# Fitting a minibinder to a cyanovirin-N domain

How can a small helical protein hold on to a surface of strands and loops that mixes aromatic rings with charges of both signs? It must cover the greasy patches without burying polar groups that have no partner. The target here is a cyanovirin-N domain-containing protein from Eurotiales, and the binder has 74 residues.

Target sequence: MSFHQSSEDIHIRQEDGSTMLLARVRNNAGQLIQRKIRLDDHIGNTDGWFIWGGNNFTRTARNIALEHTQYGPKLCADLEMRDGGSRGRQGVMLSDKIGNEDGHLRFLGP

Starting binder: RLSDEEYFALLAERMKGNKTARRLIERFYAFAKKKSSDDFIDKFLSFIANNGGDFSDEEKEALDAMYDFLEALQ

All structures and binding outcomes here are computer predictions, not measurements. Each mutant is built on the best design so far and compared with it, and every replacement is in the binder.

## 1. T20I + N50E

T20, in helix 2, has no lasting target contact, while N50, in helix 3, grazes the target's W52, K97 and P110. Is it true that T20I + N50E would impair recognition?

True, predicted recognition is impaired, and the mutant is dropped. I20 still makes no lasting contact. E50 forms a salt bridge with target K97 but lies near target D96, whose repulsion may outweigh it. Neither replacement is tested alone.

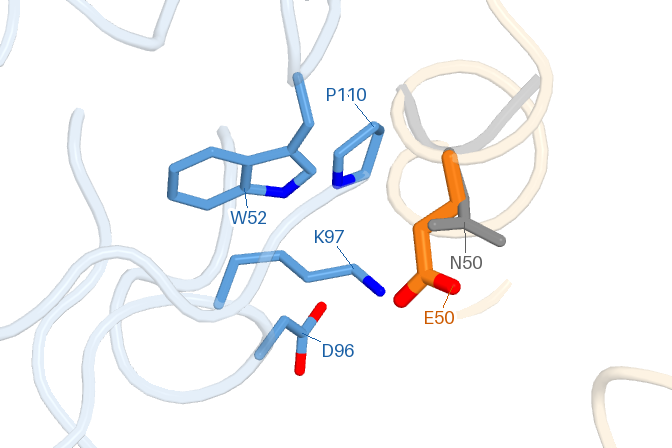
N50E beside target W52, D96, K97 and P110, with the old side chain gray, the new one orange and target residues blue. In every panel, a dashed line is a polar contact in that particular model; a bond that most other predictions lack is treated as absent in the text.

## 2. K35R + D38T

In the loop before helix 3, K35 forms a salt bridge with target D96, and D38 brushes target Y71 and M93. What does K35R + D38T mean for binding?

Predicted binding is greatly reduced, so the starting design stays. R35 keeps the bridge, and T38 rests against target Y71. These contacts do not explain the loss, though D38 may help shape the loop.

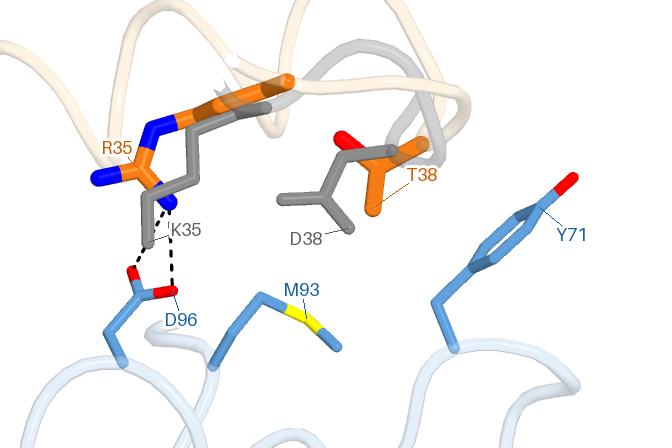
K35R + D38T near target Y71, M93 and D96.

## 3. K60F

K60, in helix 4, has no stable partner on the target. True or false: K60F would cost the binder some binding?

False; it gains predicted binding and becomes the best design so far. F60 lies against target W49, and binder D38 gains a hydrogen bond to target Y71. Covering an indole with a nonpolar ring probably accounts for the gain.

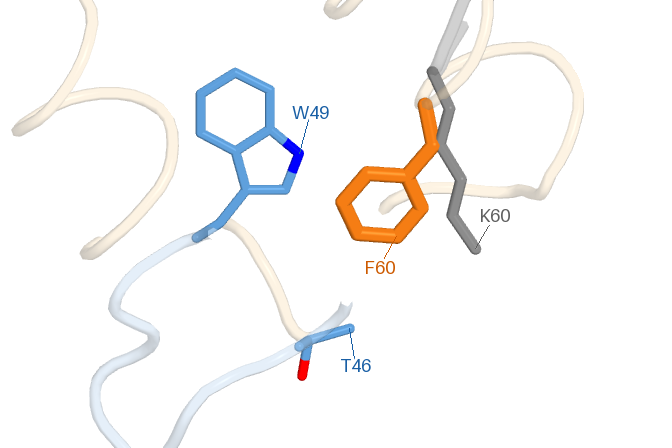
K60F beside target T46 and W49.

## 4. A49H

A49, in helix 3, makes a backbone-to-backbone hydrogen bond with target W52. Would A49H impair recognition?

Yes, predicted recognition is severely impaired, and alanine stays. H49 keeps that bond and meets target F50 and V92, but binder D38 loses its hold on target Y71. With the backbones so close, a ring may force the binder to shift.

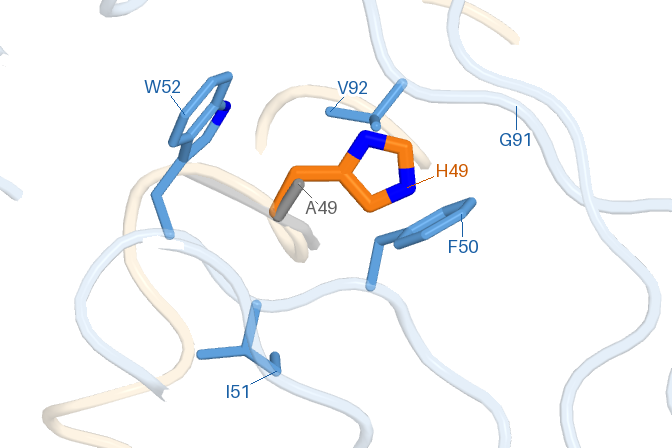
A49H among target F50, I51, W52, G91 and V92.

## 5. S36I + D42A

Loop residue S36 leans on target Y71 and hydrogen-bonds to it through the backbone. D42, in helix 3, forms a salt bridge with target K74. How does binding respond to S36I + D42A?

Predicted binding falls sharply, and the mutant is discarded. It cannot be placed reliably on the target, so its contacts are unknown. Alanine cannot pair with K74, a plausible cause, but S36I may contribute.

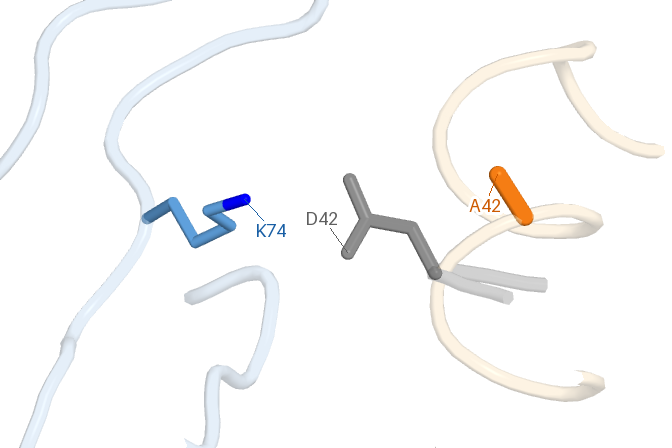
D42A near target K74, with the mutant laid onto the earlier design's pose.

## 6. D38W + L45G

D38 hydrogen-bonds to target Q70 and Y71, while L45, in helix 3, nestles against target W49 and Q90. True or false: D38W + L45G would sacrifice binding?

True, much predicted binding is lost, and neither replacement is kept. W38 touches target Y71 and M93 without the hydrogen bonds, and G45 has no lasting contact. Glycine also tends to loosen helices, so either replacement could be responsible.

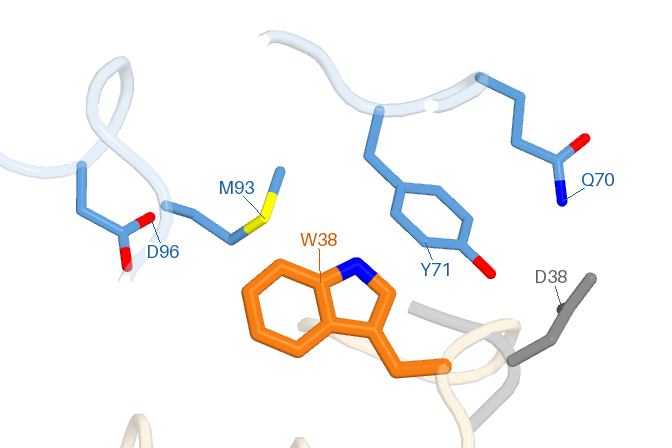
D38W near target Q70, Y71, M93 and D96.

## 7. S36Q + Y67V

S36 sits against target Y71. Y67, in helix 4, lies on target W49 and R87 and hydrogen-bonds to Q90 and the R87 backbone. Would S36Q + Y67V impair recognition?

It would, by a large predicted margin, so both are dropped. Q36 still touches target Y71, but the backbone bond goes, as does binder D38's bond to Y71. V67 reaches only target W49. Losing tyrosine's ring and hydroxyl seems the likelier cause, though it is not isolated.

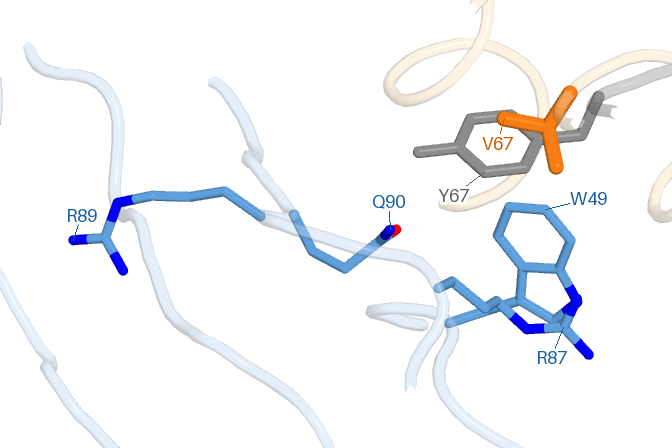
Y67V beside target W49, R87, R89 and Q90.

## 8. A49Y

A49 holds its backbone bond to target W52. What is the binding consequence of A49Y?

Reduced binding is predicted, and alanine again stays. Y49 keeps the bond, touches target W49, F50, G91 and V92, and hydrogen-bonds to Q90 and the G91 backbone. These additions may explain why it suffers less than histidine, but both rings seem too bulky here.

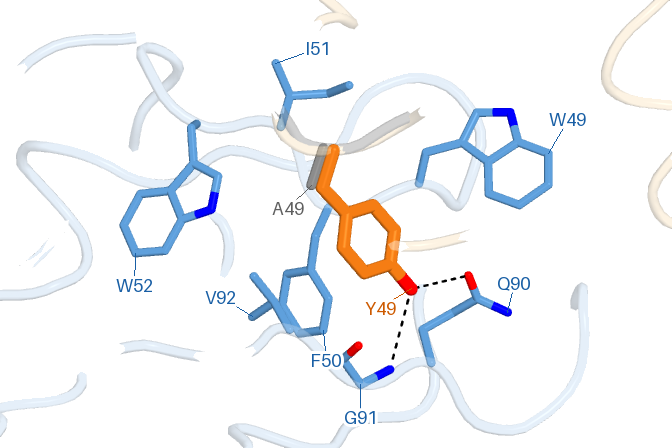
A49Y among target W49, F50, I51, W52, Q90, G91 and V92.

## 9. D64Q

D64, in helix 4, forms a salt bridge with target R87 but sits near the like-charged target D47. True or false: D64Q would cost some binding?

False; predicted binding is retained at about the same level, and D64 stays. Q64 hydrogen-bonds to target R87's side chain and backbone, while a few other contacts come and go. The new bonds and relief from repulsion may offset the lost bridge.

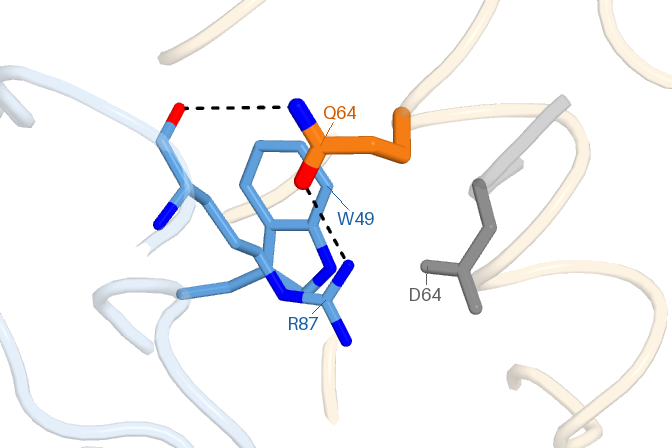
D64Q beside target W49 and R87.

## 10. S37E + G53Y

Loop residue S37 skims target Y71, and binder G53, in helix 3, only grazes target I51. Is it true that S37E + G53Y would impair recognition?

Not true; predicted recognition improves, and this becomes the best design so far. E37 rests on target M93, and Y53 covers the target's G53 and P110. Binder A49, N50 and F60 also pick up target V92, K97 and I51, respectively. Broader surface coverage probably helps, but the two replacements share the result.

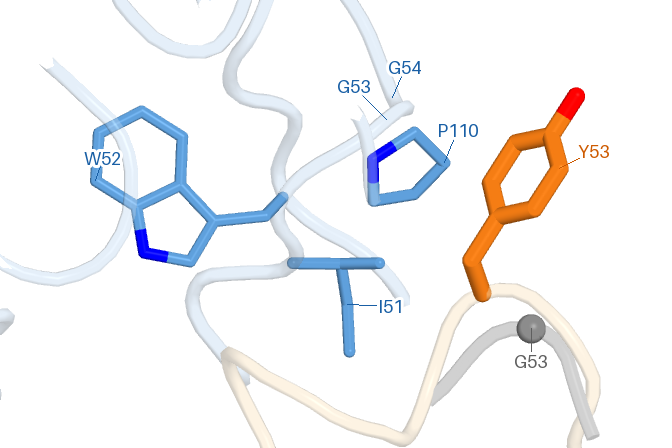
Binder G53Y beside target I51, W52, G53, G54 and P110.

## 11. D42Y + I48L

In helix 3, D42 pairs with target K74, and I48 presses against target W49. How does binding fare with D42Y + I48L?

Predicted binding is greatly reduced, with no dependable bound arrangement, and the mutant is dropped. Both mutants lacking D42 behave this way, which points to its salt bridge, although each carries a second replacement.

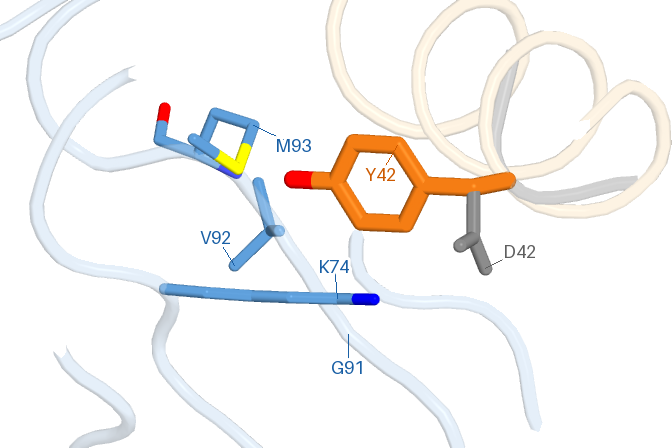
D42Y near target K74, G91, V92 and M93, with the mutant laid onto the earlier design's pose.

## 12. S36E + E37S

S36 touches target Y71 and bonds to it through the backbone, while E37 touches target M93. True or false: S36E + E37S would forfeit some binding?

False; predicted binding is about level, and neither replacement is adopted. E36 stays against target Y71 without the backbone bond, S37 merely brushes it, and binder D38 loses its bond to it. Undoing S37E at no evident cost suggests that Y53 supplies most of the earlier gain, unless E36 compensates.

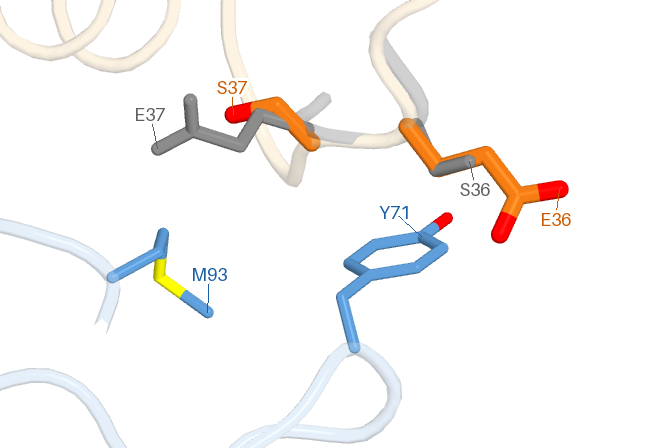
S36E + E37S near target Y71 and M93.

## 13. I48V

I48 sits against target W49. Would I48V impair recognition?

No, predicted recognition stays steady, and isoleucine remains. V48 still reaches target W49, and binder F44 now joins it. A slightly smaller branched side chain apparently suffices.

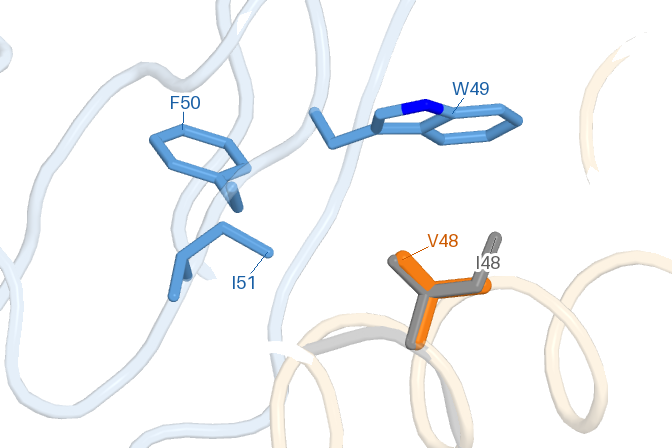
I48V beside target W49, F50 and I51.

## 14. F60L

F60 spans target T46, W49 and I51. What does F60L do to binding?

Predicted binding is reduced, so phenylalanine stays. L60 only skims target T46 and W49. Together with K60F, this suggests that the patch needs the reach and flat face of a ring.

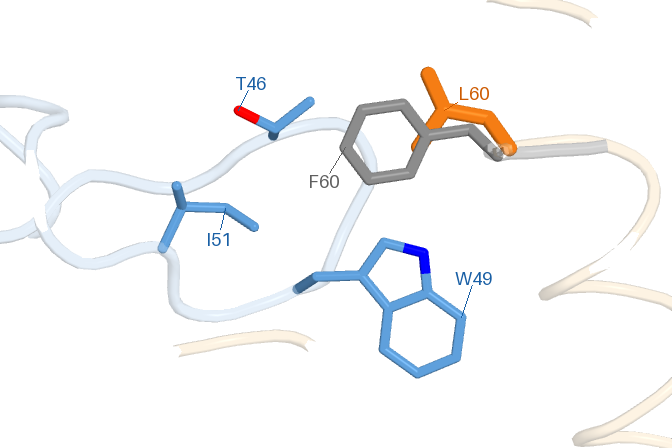
F60L beside target T46, W49 and I51.

## 15. E37I + D64E

E37 touches target M93, and D64 pairs with target R87 close to D47. True or false: E37I + D64E would cost some binding?

True, some predicted binding is lost, and the mutant is set aside. I37 still meets target M93, and E64 keeps the bridge while escaping target D47. The contacts do not account for the decline.

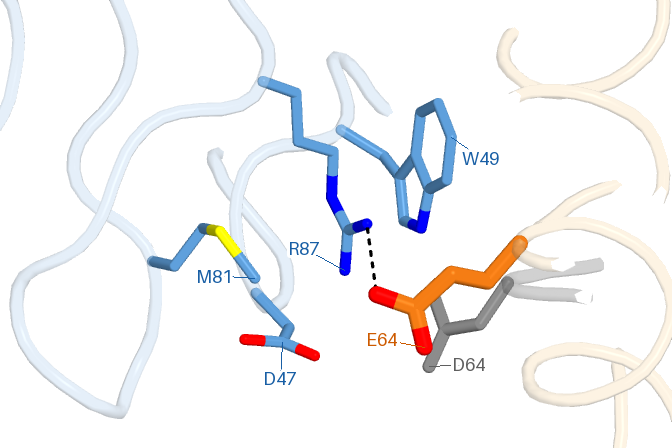
D64E near target D47, W49, M81 and R87.

## 16. K35M

K35 forms a salt bridge with target D96. Is it true that K35M would impair recognition?

Not true; predicted recognition holds about steady, and lysine stays. M35 has no lasting contact. Binder S36 loses its backbone bond to target Y71, while binder E37 settles against that ring. The bridge may add little because water competes for both charges.

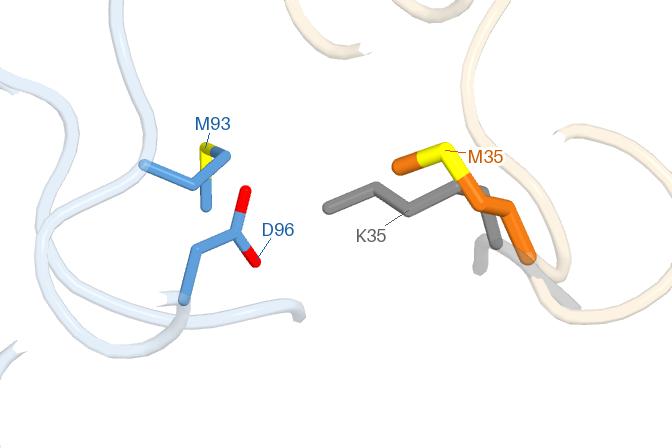
K35M near target M93 and D96.

## What does this target want from a binder?

The best design overall carries S37E + G53Y + K60F. Its predicted binding is far better than the starting design's, and its interface is modelled with confidence.

Final binder: RLSDEEYFALLAERMKGNKTARRLIERFYAFAKKKSEDDFIDKFLSFIANNGYDFSDEEFEALDAMYDFLEALQ

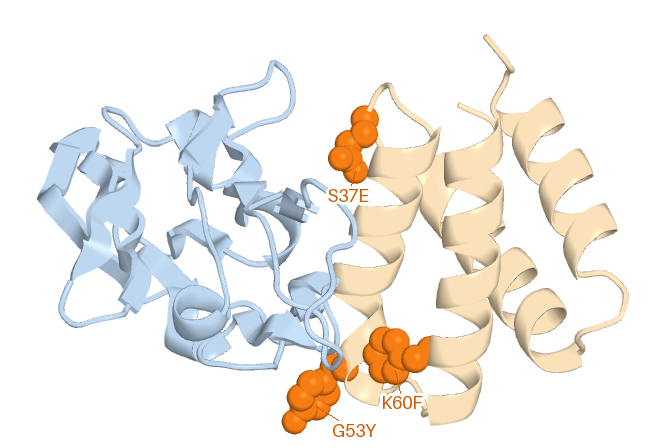
The final complex, with the target pale blue, the binder pale orange and side chains that differ from the start as orange spheres.

The predictions favor surrounding target W49 with nonpolar side chains: L45, isoleucine or valine at 48, an aromatic ring at 60, and Y67, which also hydrogen-bonds to target R87 and Q90. They favor a small residue at binder 49, where the backbone meets target W52, and probably a ring at 53 to cover target P110.

Among the binder's polar residues, they favor keeping D42 opposite target K74, D38 beside Q70 and Y71, and a neutral N50 beside D96 and K97, though this evidence comes from paired replacements. Position 64 accepts aspartate or glutamine against target R87, and the K35 bridge appears dispensable.

The predictions discourage rings at 49, leucine at 60, and combinations that remove D38, D42, L45 or Y67. Extra contacts alone do not ensure better predicted binding.